The target is a peptidase A2 domain-containing protein from Leptolyngbyaceae.

Target sequence: MSSKSIYRLQRYGTLFILRAVVMGETEDSRVLRLLVDTGSSFTVLSATILREIGCQADLSTRKISIMAAGGMIQAPTLQVPSFHCLGQQVENFRAIALDLPFNPLVNGLLGVDFLDRCGAVIDIKKSEIRVQPE

Starting nanobody, numbered sequentially along the chain: QVQLVESGGGSVQPGESLRLSCQASGRTFSFNGMAWYRQAPGKQRELVARIFRSGSPIYGDSAWGRFTISRDNTRNTVYLQMTSLNVEDTAVYYCNGLLINDPNNPTITRYWGRGTQVTVSS

This is the structural model for those sequences.
Amino acid sequence: MSSKSIYRLQRYGTLFILRAVVMGETEDSRVLRLLVDTGSSFTVLSATILREIGCQADLSTRKISIMAAGGMIQAPTLQVPSFHCLGQQVENFRAIALDLPFNPLVNGLLGVDFLDRCGAVIDIKKSEIRVQPE
Amino acid sequence: QVQLVESGGGSVQPGESLRLSCQASGRTFSFNGMAWYRQAPGKQRELVARIFRSGSPIYGDSAWGRFTISRDNTRNTVYLQMTSLNVEDTAVYYCNGLLINDPNNPTITRYWGRGTQVTVSS
Repeated sequence: MSSKSIYRLQRYGTLFILRAVVMGETEDSRVLRLLVDTGSSFTVLSATILREIGCQADLSTRKISIMAAGGMIQAPTLQVPSFHCLGQQVENFRAIALDLPFNPLVNGLLGVDFLDRCGAVIDIKKSEIRVQPE
Repeated sequence: QVQLVESGGGSVQPGESLRLSCQASGRTFSFNGMAWYRQAPGKQRELVARIFRSGSPIYGDSAWGRFTISRDNTRNTVYLQMTSLNVEDTAVYYCNGLLINDPNNPTITRYWGRGTQVTVSS
């Protein structure tokens, strides 16, 4: 069920935060607070939370190099069984599994990979994000 | 109101098969995920299988290779086909539906059926 949709973002100073749901291997489903981050090519989800829902890295887990505040780091990518965000449910969603230092407001970043998928238009002044229906 | 009704439970001998059904009443299937759980006496409830809107399944350790979850959207029904049953599969099996009810401020609501008994004994 798709429709043109406008979603209100939570504003904390200069940060825009929204909620998403991840559904894991063990039935545990978690609501995540994600920073809307056009500076991130990839969506990043808390490695701690992913582990708690049965999604964790092993020896076969693919890693990629990403630019972090302190330079390039290697981070695992994991598929989560389902990711629900901005009215869209994406199964087998691949995200970077990484805990973000010293940001208690968020459990991850919503990156351009997802924003592009949903055709997002961010209205800074109104604190809104418009997405295109699938 | 949405209600989940399980059926198909019963008593069987080891090695036999059963097919459980779970029908959502009153509305078209709109759950973000549906699942079967089971609870044996004295044990915690555990996931048996989950199925998402697309039909993609996830299986718990106890079900892997022996059970198949499927859904029939035209009948608003989710099935659990159980094969090669053994005594350890004796439990009450519960249907579960997960609904994400506000895409702008998502919250999770879980619906549970009353359960159906499966007994495997010689």

The structures and binding effects here come from a prediction model, so they are plausible guesses rather than measurements.

What does P106L do to the nanobody's CDR3, where the proline rests against the target's R19 and V21? Predicted affinity is essentially unchanged, and the starting design remains the incumbent. The leucine touches R19 and A20 instead, while the binder's N105 loses its hydrogen bond to R19. The contacts seem to be reshuffled without a net gain.

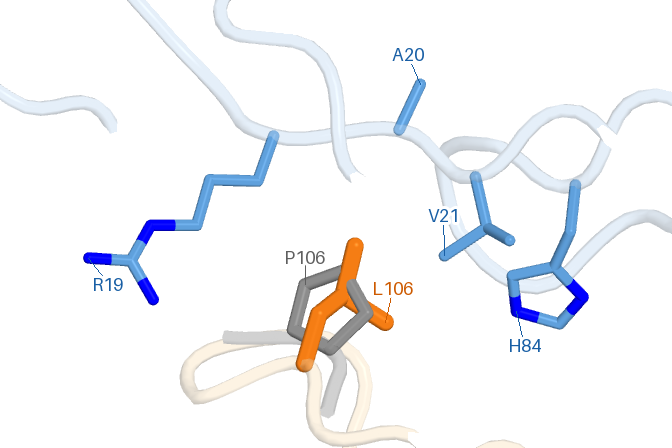
P106L near the target's R19, A20, V21 and H84, with the old side chain gray, the new one orange and target residues blue. Throughout, dashed lines are the polar contacts of just the one model drawn; the text counts only contacts that most of the models share.

Nearby, the binder's N104 lies against the target's Y7 and hydrogen-bonds to the backbone of R8, so what follows from N104G? The modelled interface holds level, and the incumbent stays. Glycine only grazes Y7 and R19, and the binder's P103 leaves Y7 as its P106 picks up A20. The asparagine's contacts apparently contribute little.

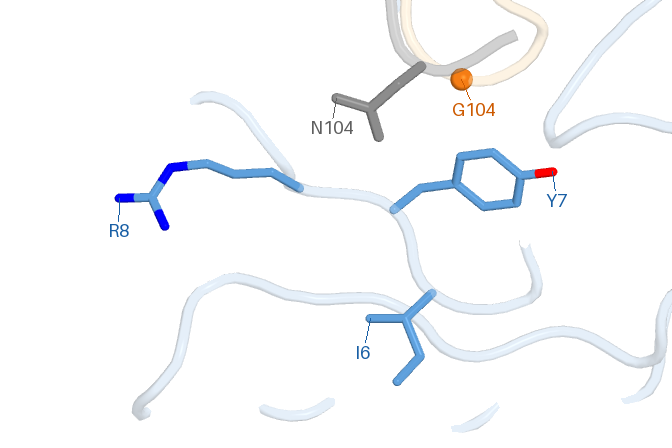
N104G beside the target's I6, Y7 and R8.

In CDR2, R53 only brushes the target's Q89 and E91. How does R53L fare? It is predicted to bind more tightly and becomes the incumbent. Leucine makes the same faint contacts, so they do not explain the gain. Perhaps a less flexible side chain helps the loop settle.

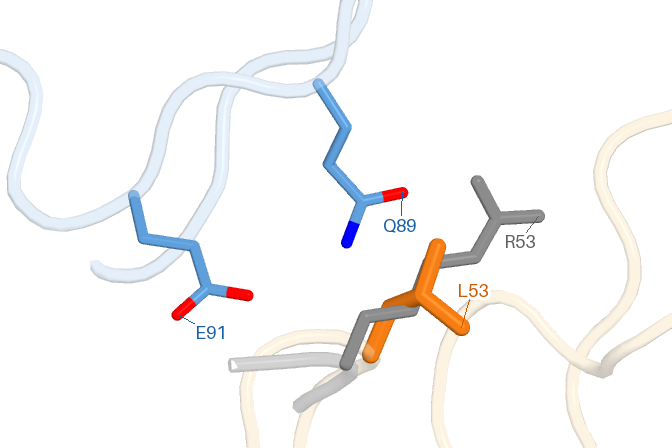
R53L with the target's Q89 and E91.

What comes of L98Y, a CDR3 change to a leucine that sits against the target's M23? Predicted affinity decreases sharply, and the change is dropped. The model cannot place this binder reliably, leaving no contacts to interpret. The larger ring may be hard to accommodate in this design.

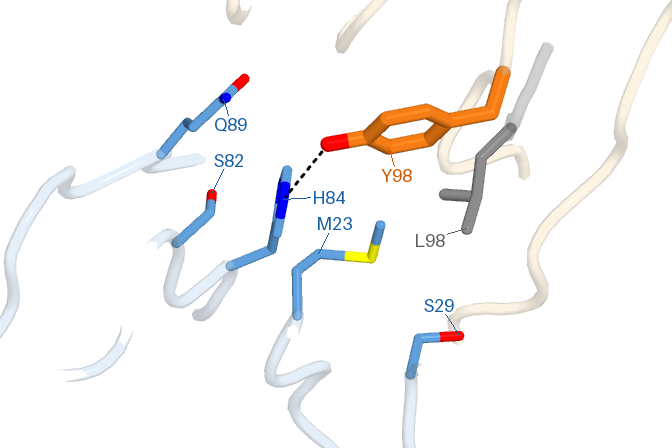
L98Y among the target's M23, S29, S82, H84 and Q89.

The binder's S54 hydrogen-bonds to the target's E91 through both backbone and side chain, while its R110 lies against the target's D28, forms a salt bridge with it and bonds to the backbone of S29. What happens with S54Y+R110Y? The modelled interface improves greatly, and the pair is carried forward.

Y54 keeps the backbone bond to E91 and lies across Q89 and E91, while Y110 bonds to the target's backbone at E27 and S29. Elsewhere, the binder's N32 meets M23, its L53 settles against Q89 and its framework R45 forms a salt bridge with E27, though its N104 loses packing against R8. An aromatic ring can cover the carbon stems of glutamine and glutamate, which may be part of the benefit, but neither tyrosine can be credited separately.

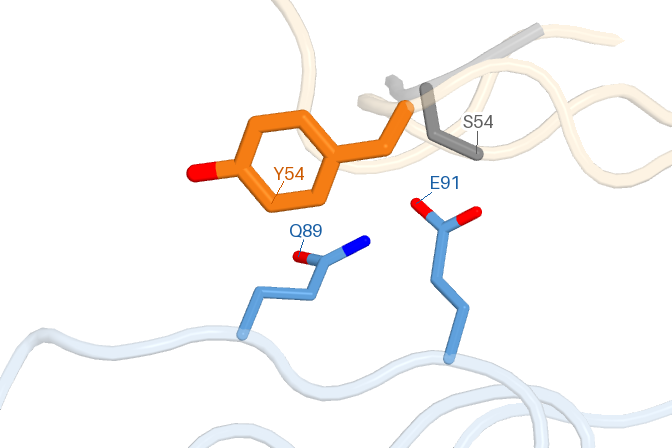
S54Y next to the target's Q89 and E91.

What about R50D+I108F, given that CDR2's R50 hydrogen-bonds to the target's backbone at G24 and E25, and CDR3's I108 touches its V21 and S29? The pair underperforms badly in silico and is set aside. No dependable pose emerges. Aspartate would put negative charge near the target's acidic E25 and E27, and phenylalanine might crowd V21, so either could be responsible.

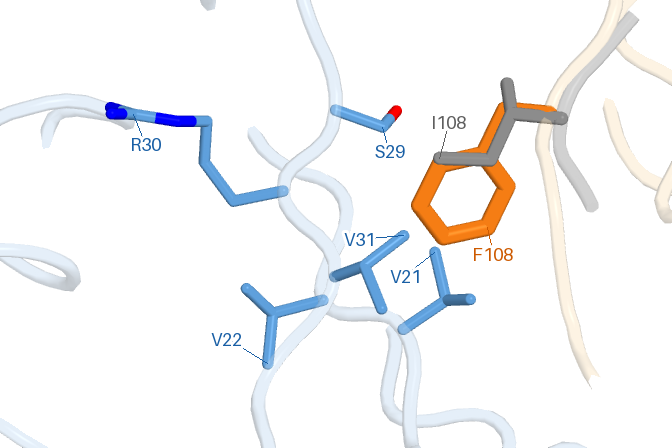
I108F laid onto the earlier design's pose, with the target's V21, V22, S29, R30 and V31.

The binder's L53 now leans on the target's Q89, and its backbone bonds to E91. Does L53K make a difference? Predicted affinity barely moves, so leucine stays. Lysine keeps both interactions, probably because its carbon chain can stand in for leucine's. Its positive charge brings no evident reward, despite the glutamate nearby.

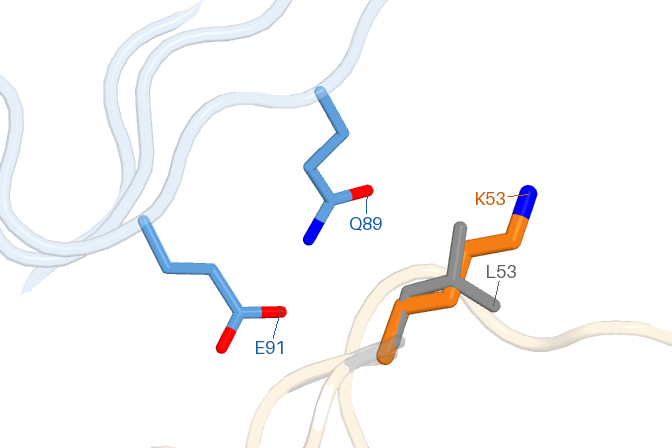
L53K alongside the target's Q89 and E91.

With the binder's L98 still against the target's M23, what does L98Y do in the present incumbent? This time it is predicted to bind more tightly, and it is kept. The tyrosine retains M23 and reaches the target's H84, both touching it and hydrogen-bonding to it. The binder's N32 shifts from M23 to H84, while its R45 loses the salt bridge to E27 and its R50 the bond to G24.

Only S54Y+R110Y separates this background from the one in which L98Y was first tried. That pair may seat the binder so that the ring has room. The same change can evidently have opposite predicted effects in closely related designs.

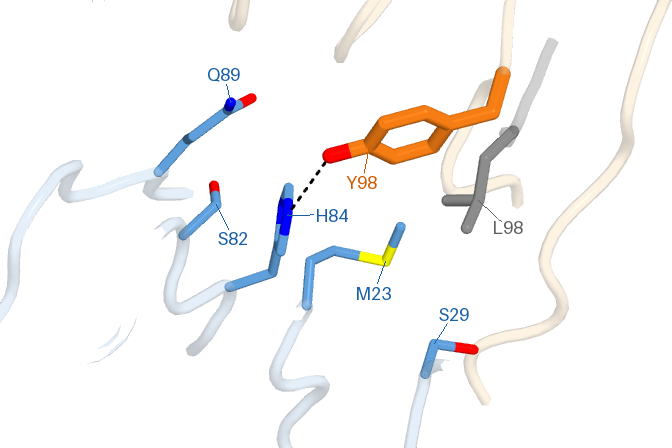
L98Y with the target's M23, S29, S82, H84 and Q89.

What is the effect of S30T+I108V, when CDR1's S30 has no consistent contact with the target and the binder's I108 touches the target's V21? The pair performs about equally in silico, and the incumbent stands. T30 also stays clear of the target, and V108 only skims V21, M23 and S29. The binder's R45 regains its salt bridge to E27, and its Y110 touches that same glutamate. Both changes are conservative, which probably accounts for the tolerance.

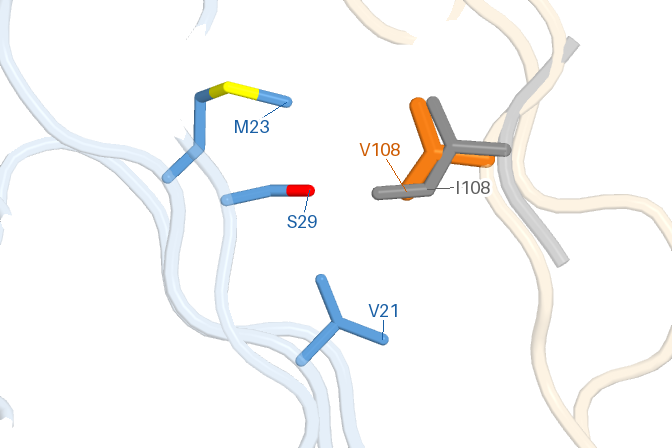
I108V near the target's V21, M23 and S29.

The binder's P106 still rests on the target's R19 and V21, so how does P106I turn out? Predicted affinity decreases, and proline is retained. Isoleucine keeps both neighbors and adds A20, but the binder's Y98 loses its hydrogen bond to H84, its N32 leaves H84 and its L53 leaves Q89. Since leucine was tolerated here in the starting design, proline itself may not be essential. Isoleucine's branching next to the backbone may instead shift the loop and disturb distant contacts.

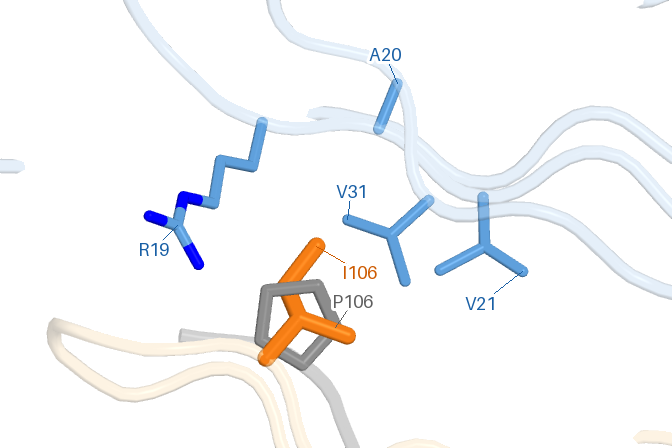
P106I beside the target's R19, A20, V21 and V31.

CDR1's F29 has no lasting contact with the target. What does F29S bring? The modelled interface deteriorates severely, and the change is discarded. The model finds no trustworthy arrangement for the complex, and lost target contacts cannot explain that. A phenylalanine here often anchors CDR1 in a nanobody's core, so serine may loosen the loop that presents the binder's N32.

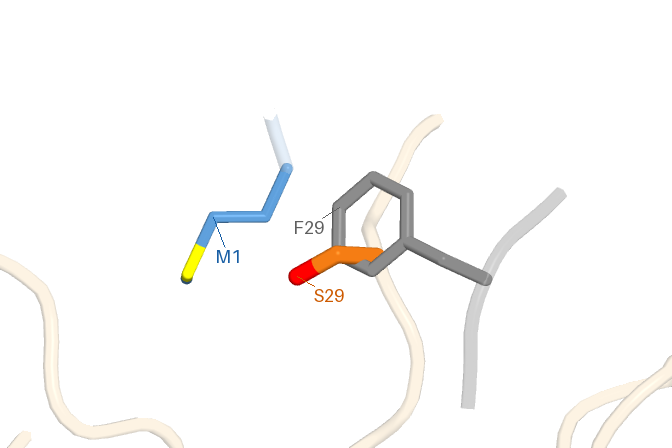
F29S shown with the target's M1.

What should we expect of S56A+I108P? The binder's S56 lies against the target's E91, bonds to it through its backbone, and uses its hydroxyl to bond to E91 and N92, while the binder's I108 touches V21. The variant is predicted to bind more weakly and is not kept. A56 preserves the backbone bond and the packing but loses the hydroxyl's bonds. P108 still touches V21, and the binder's P106 gains A20. The missing hydroxyl is a plausible cause, though proline could also strain CDR3.

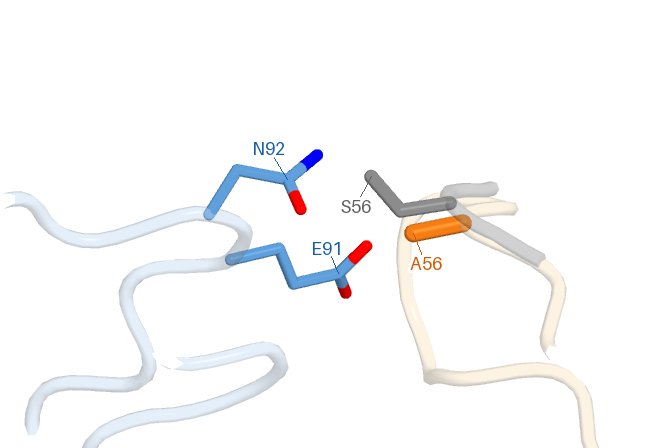
S56A with the target's E91 and N92.

Does I58V matter, where CDR2's isoleucine touches the target's E25? The modelled interface neither improves nor deteriorates appreciably, and isoleucine stays. Valine keeps E25 and also meets P81, suggesting that either branched hydrophobic residue can fill this spot.

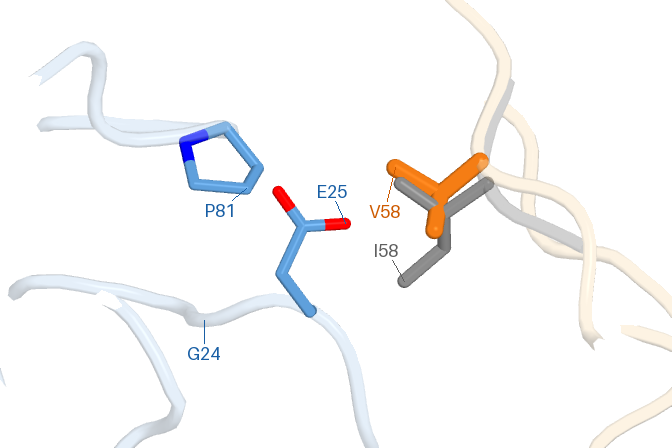
I58V near the target's G24, E25 and P81.

And what does I108V do alone, shortening the binder residue that touches the target's V21? Predicted affinity again stays about the same, as does the incumbent. Valine makes only glancing contact with V21, M23 and S29, so close packing by isoleucine's extra carbon seems dispensable.

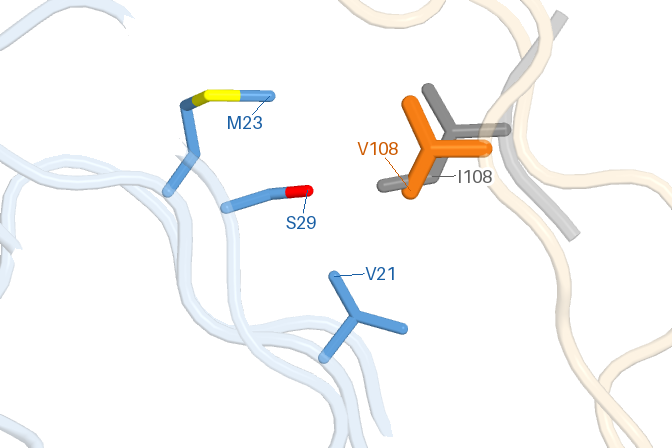
I108V with the target's V21, M23 and S29.

How does the binder respond to L53V+I108N, with its L53 against the target's Q89 and backbone-bonded to E91, and its I108 against V21? It is predicted to bind far more weakly, and the incumbent remains. The model gives no credible binding geometry. Valine might be too short for Q89 or alter the CDR2 backbone, and asparagine puts a polar group beside the hydrophobic V21. This round cannot separate those effects.

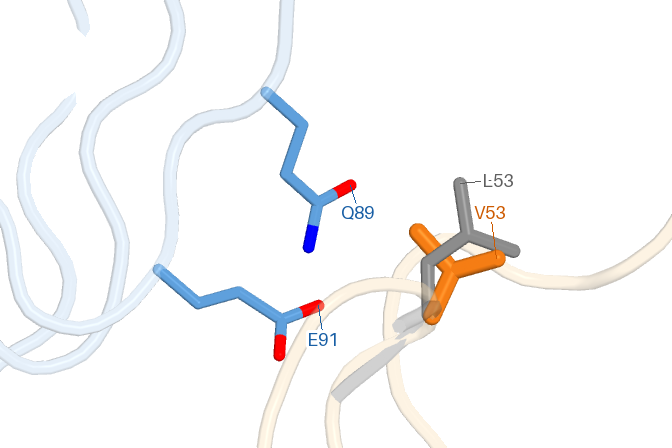
L53V laid onto the earlier design's pose, with the target's Q89 and E91.

CDR2's F52 nestles among the target's M23, P81, S82 and E91, while the binder's I108 again starts against V21. Where does F52G+I108S lead? Predicted affinity falls steeply, and both changes are dropped. The binder's placement becomes too uncertain to read. Removing the ring would empty a broad contact area and make CDR2 more flexible, which makes it a likely cause, but the polar serine may contribute too.

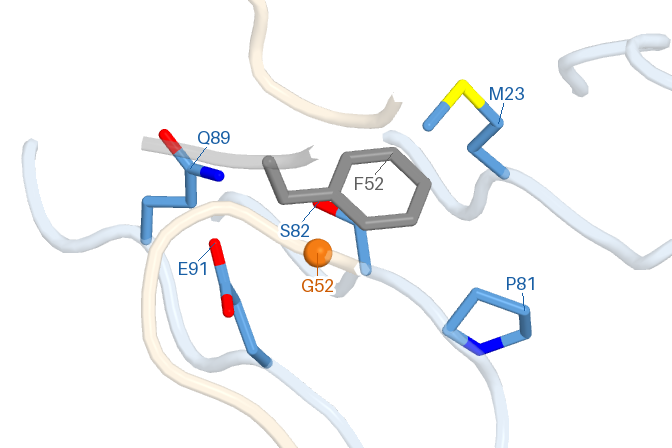
F52G among the target's M23, P81, S82, Q89 and E91.

What results from N104V+I108V, now that the binder's N104 touches the target's Y7 and hydrogen-bonds to K4 and the backbone of R8, and its I108 touches V21? The variant matches the incumbent in silico without displacing it. V104 keeps Y7 but gives up the hydrogen bonds, and V108 lightly brushes V21, M23 and S29. As with glycine earlier, those bonds appear expendable, perhaps because water can satisfy the same groups.

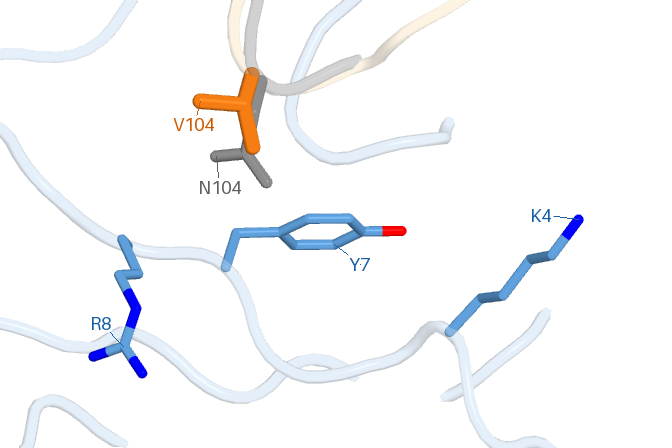
N104V beside the target's K4, Y7 and R8.

What does L53S do to the binder position that contacts the target's Q89 and bonds through its backbone to E91? The design underperforms by a wide margin in silico, and leucine is retained. No reliable complex is modelled. Serine could in principle make the same backbone bond, so the side chain seems to matter. Leucine and lysine may supply enough carbon to cover Q89 and steady the loop, although arginine's showing in the starting design suggests that length alone is not everything.

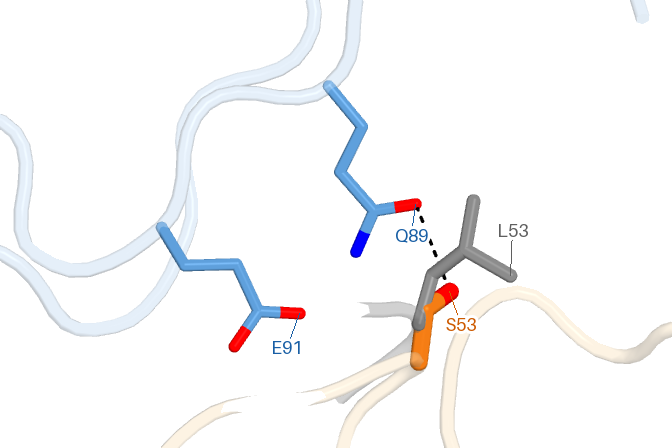
L53S with the target's Q89 and E91.

The best design overall carries R53L+S54Y+L98Y+R110Y. It is predicted to bind far more tightly than the starting nanobody, and its interface is modelled with confidence.

Final sequence: QVQLVESGGGSVQPGESLRLSCQASGRTFSFNGMAWYRQAPGKQRELVARIFLYGSPIYGDSAWGRFTISRDNTRNTVYLQMTSLNVEDTAVYYCNGYLINDPNNPTITYYWGRGTQVTVSS

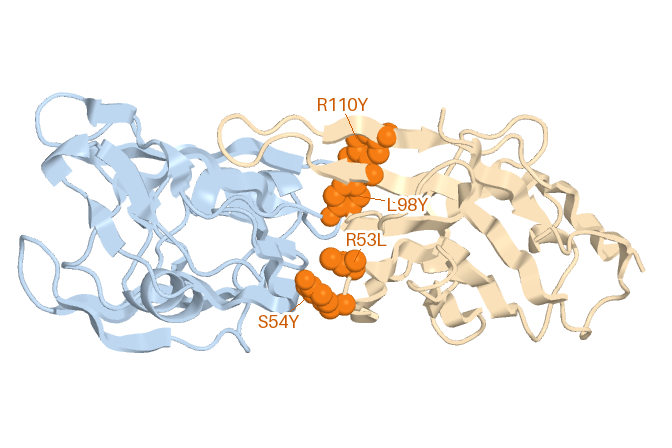
The whole final complex, with the target pale blue, the binder pale orange and the side chains that differ from the start as orange spheres.

So what does this target want from a binder? The predictions favor a CDR2 fitted closely to the strand bearing the target's Q89, E91 and N92. Binder positions 53 to 56 all make backbone hydrogen bonds to E91, with leucine or lysine at 53 covering Q89 and the S56 hydroxyl reaching E91 and N92. Y54 lies over Q89 and E91 and bonds to the target's E134. It is best kept together with Y110, since their benefit is seen only jointly, although Y110 is not among the final design's main contacts.

On the neighboring target surface, the modelled interface uses aromatic and hydrophobic binder residues: F52 against M23 and P81, Y98 against M23 and H84, and I100 against V21 and H84. Y98 is favored only with Y54 and Y110 already present. The binder's N32 adds hydrogen bonds to Q89, and its framework Y37 rests against E27. There is more latitude at binder positions 58 and 108, where isoleucine and valine both serve, and at 104, whose hydrogen bonds seem optional.

The predictions argue against serine at binder position 53, isoleucine at 106, and serine in place of F29, even though that ring makes no steady target contact. Evidence from paired changes alone also counsels caution about an acid at 50, losing the ring at 52 or the hydroxyl at 56, valine at 53, and a bulky, polar or proline residue at 108.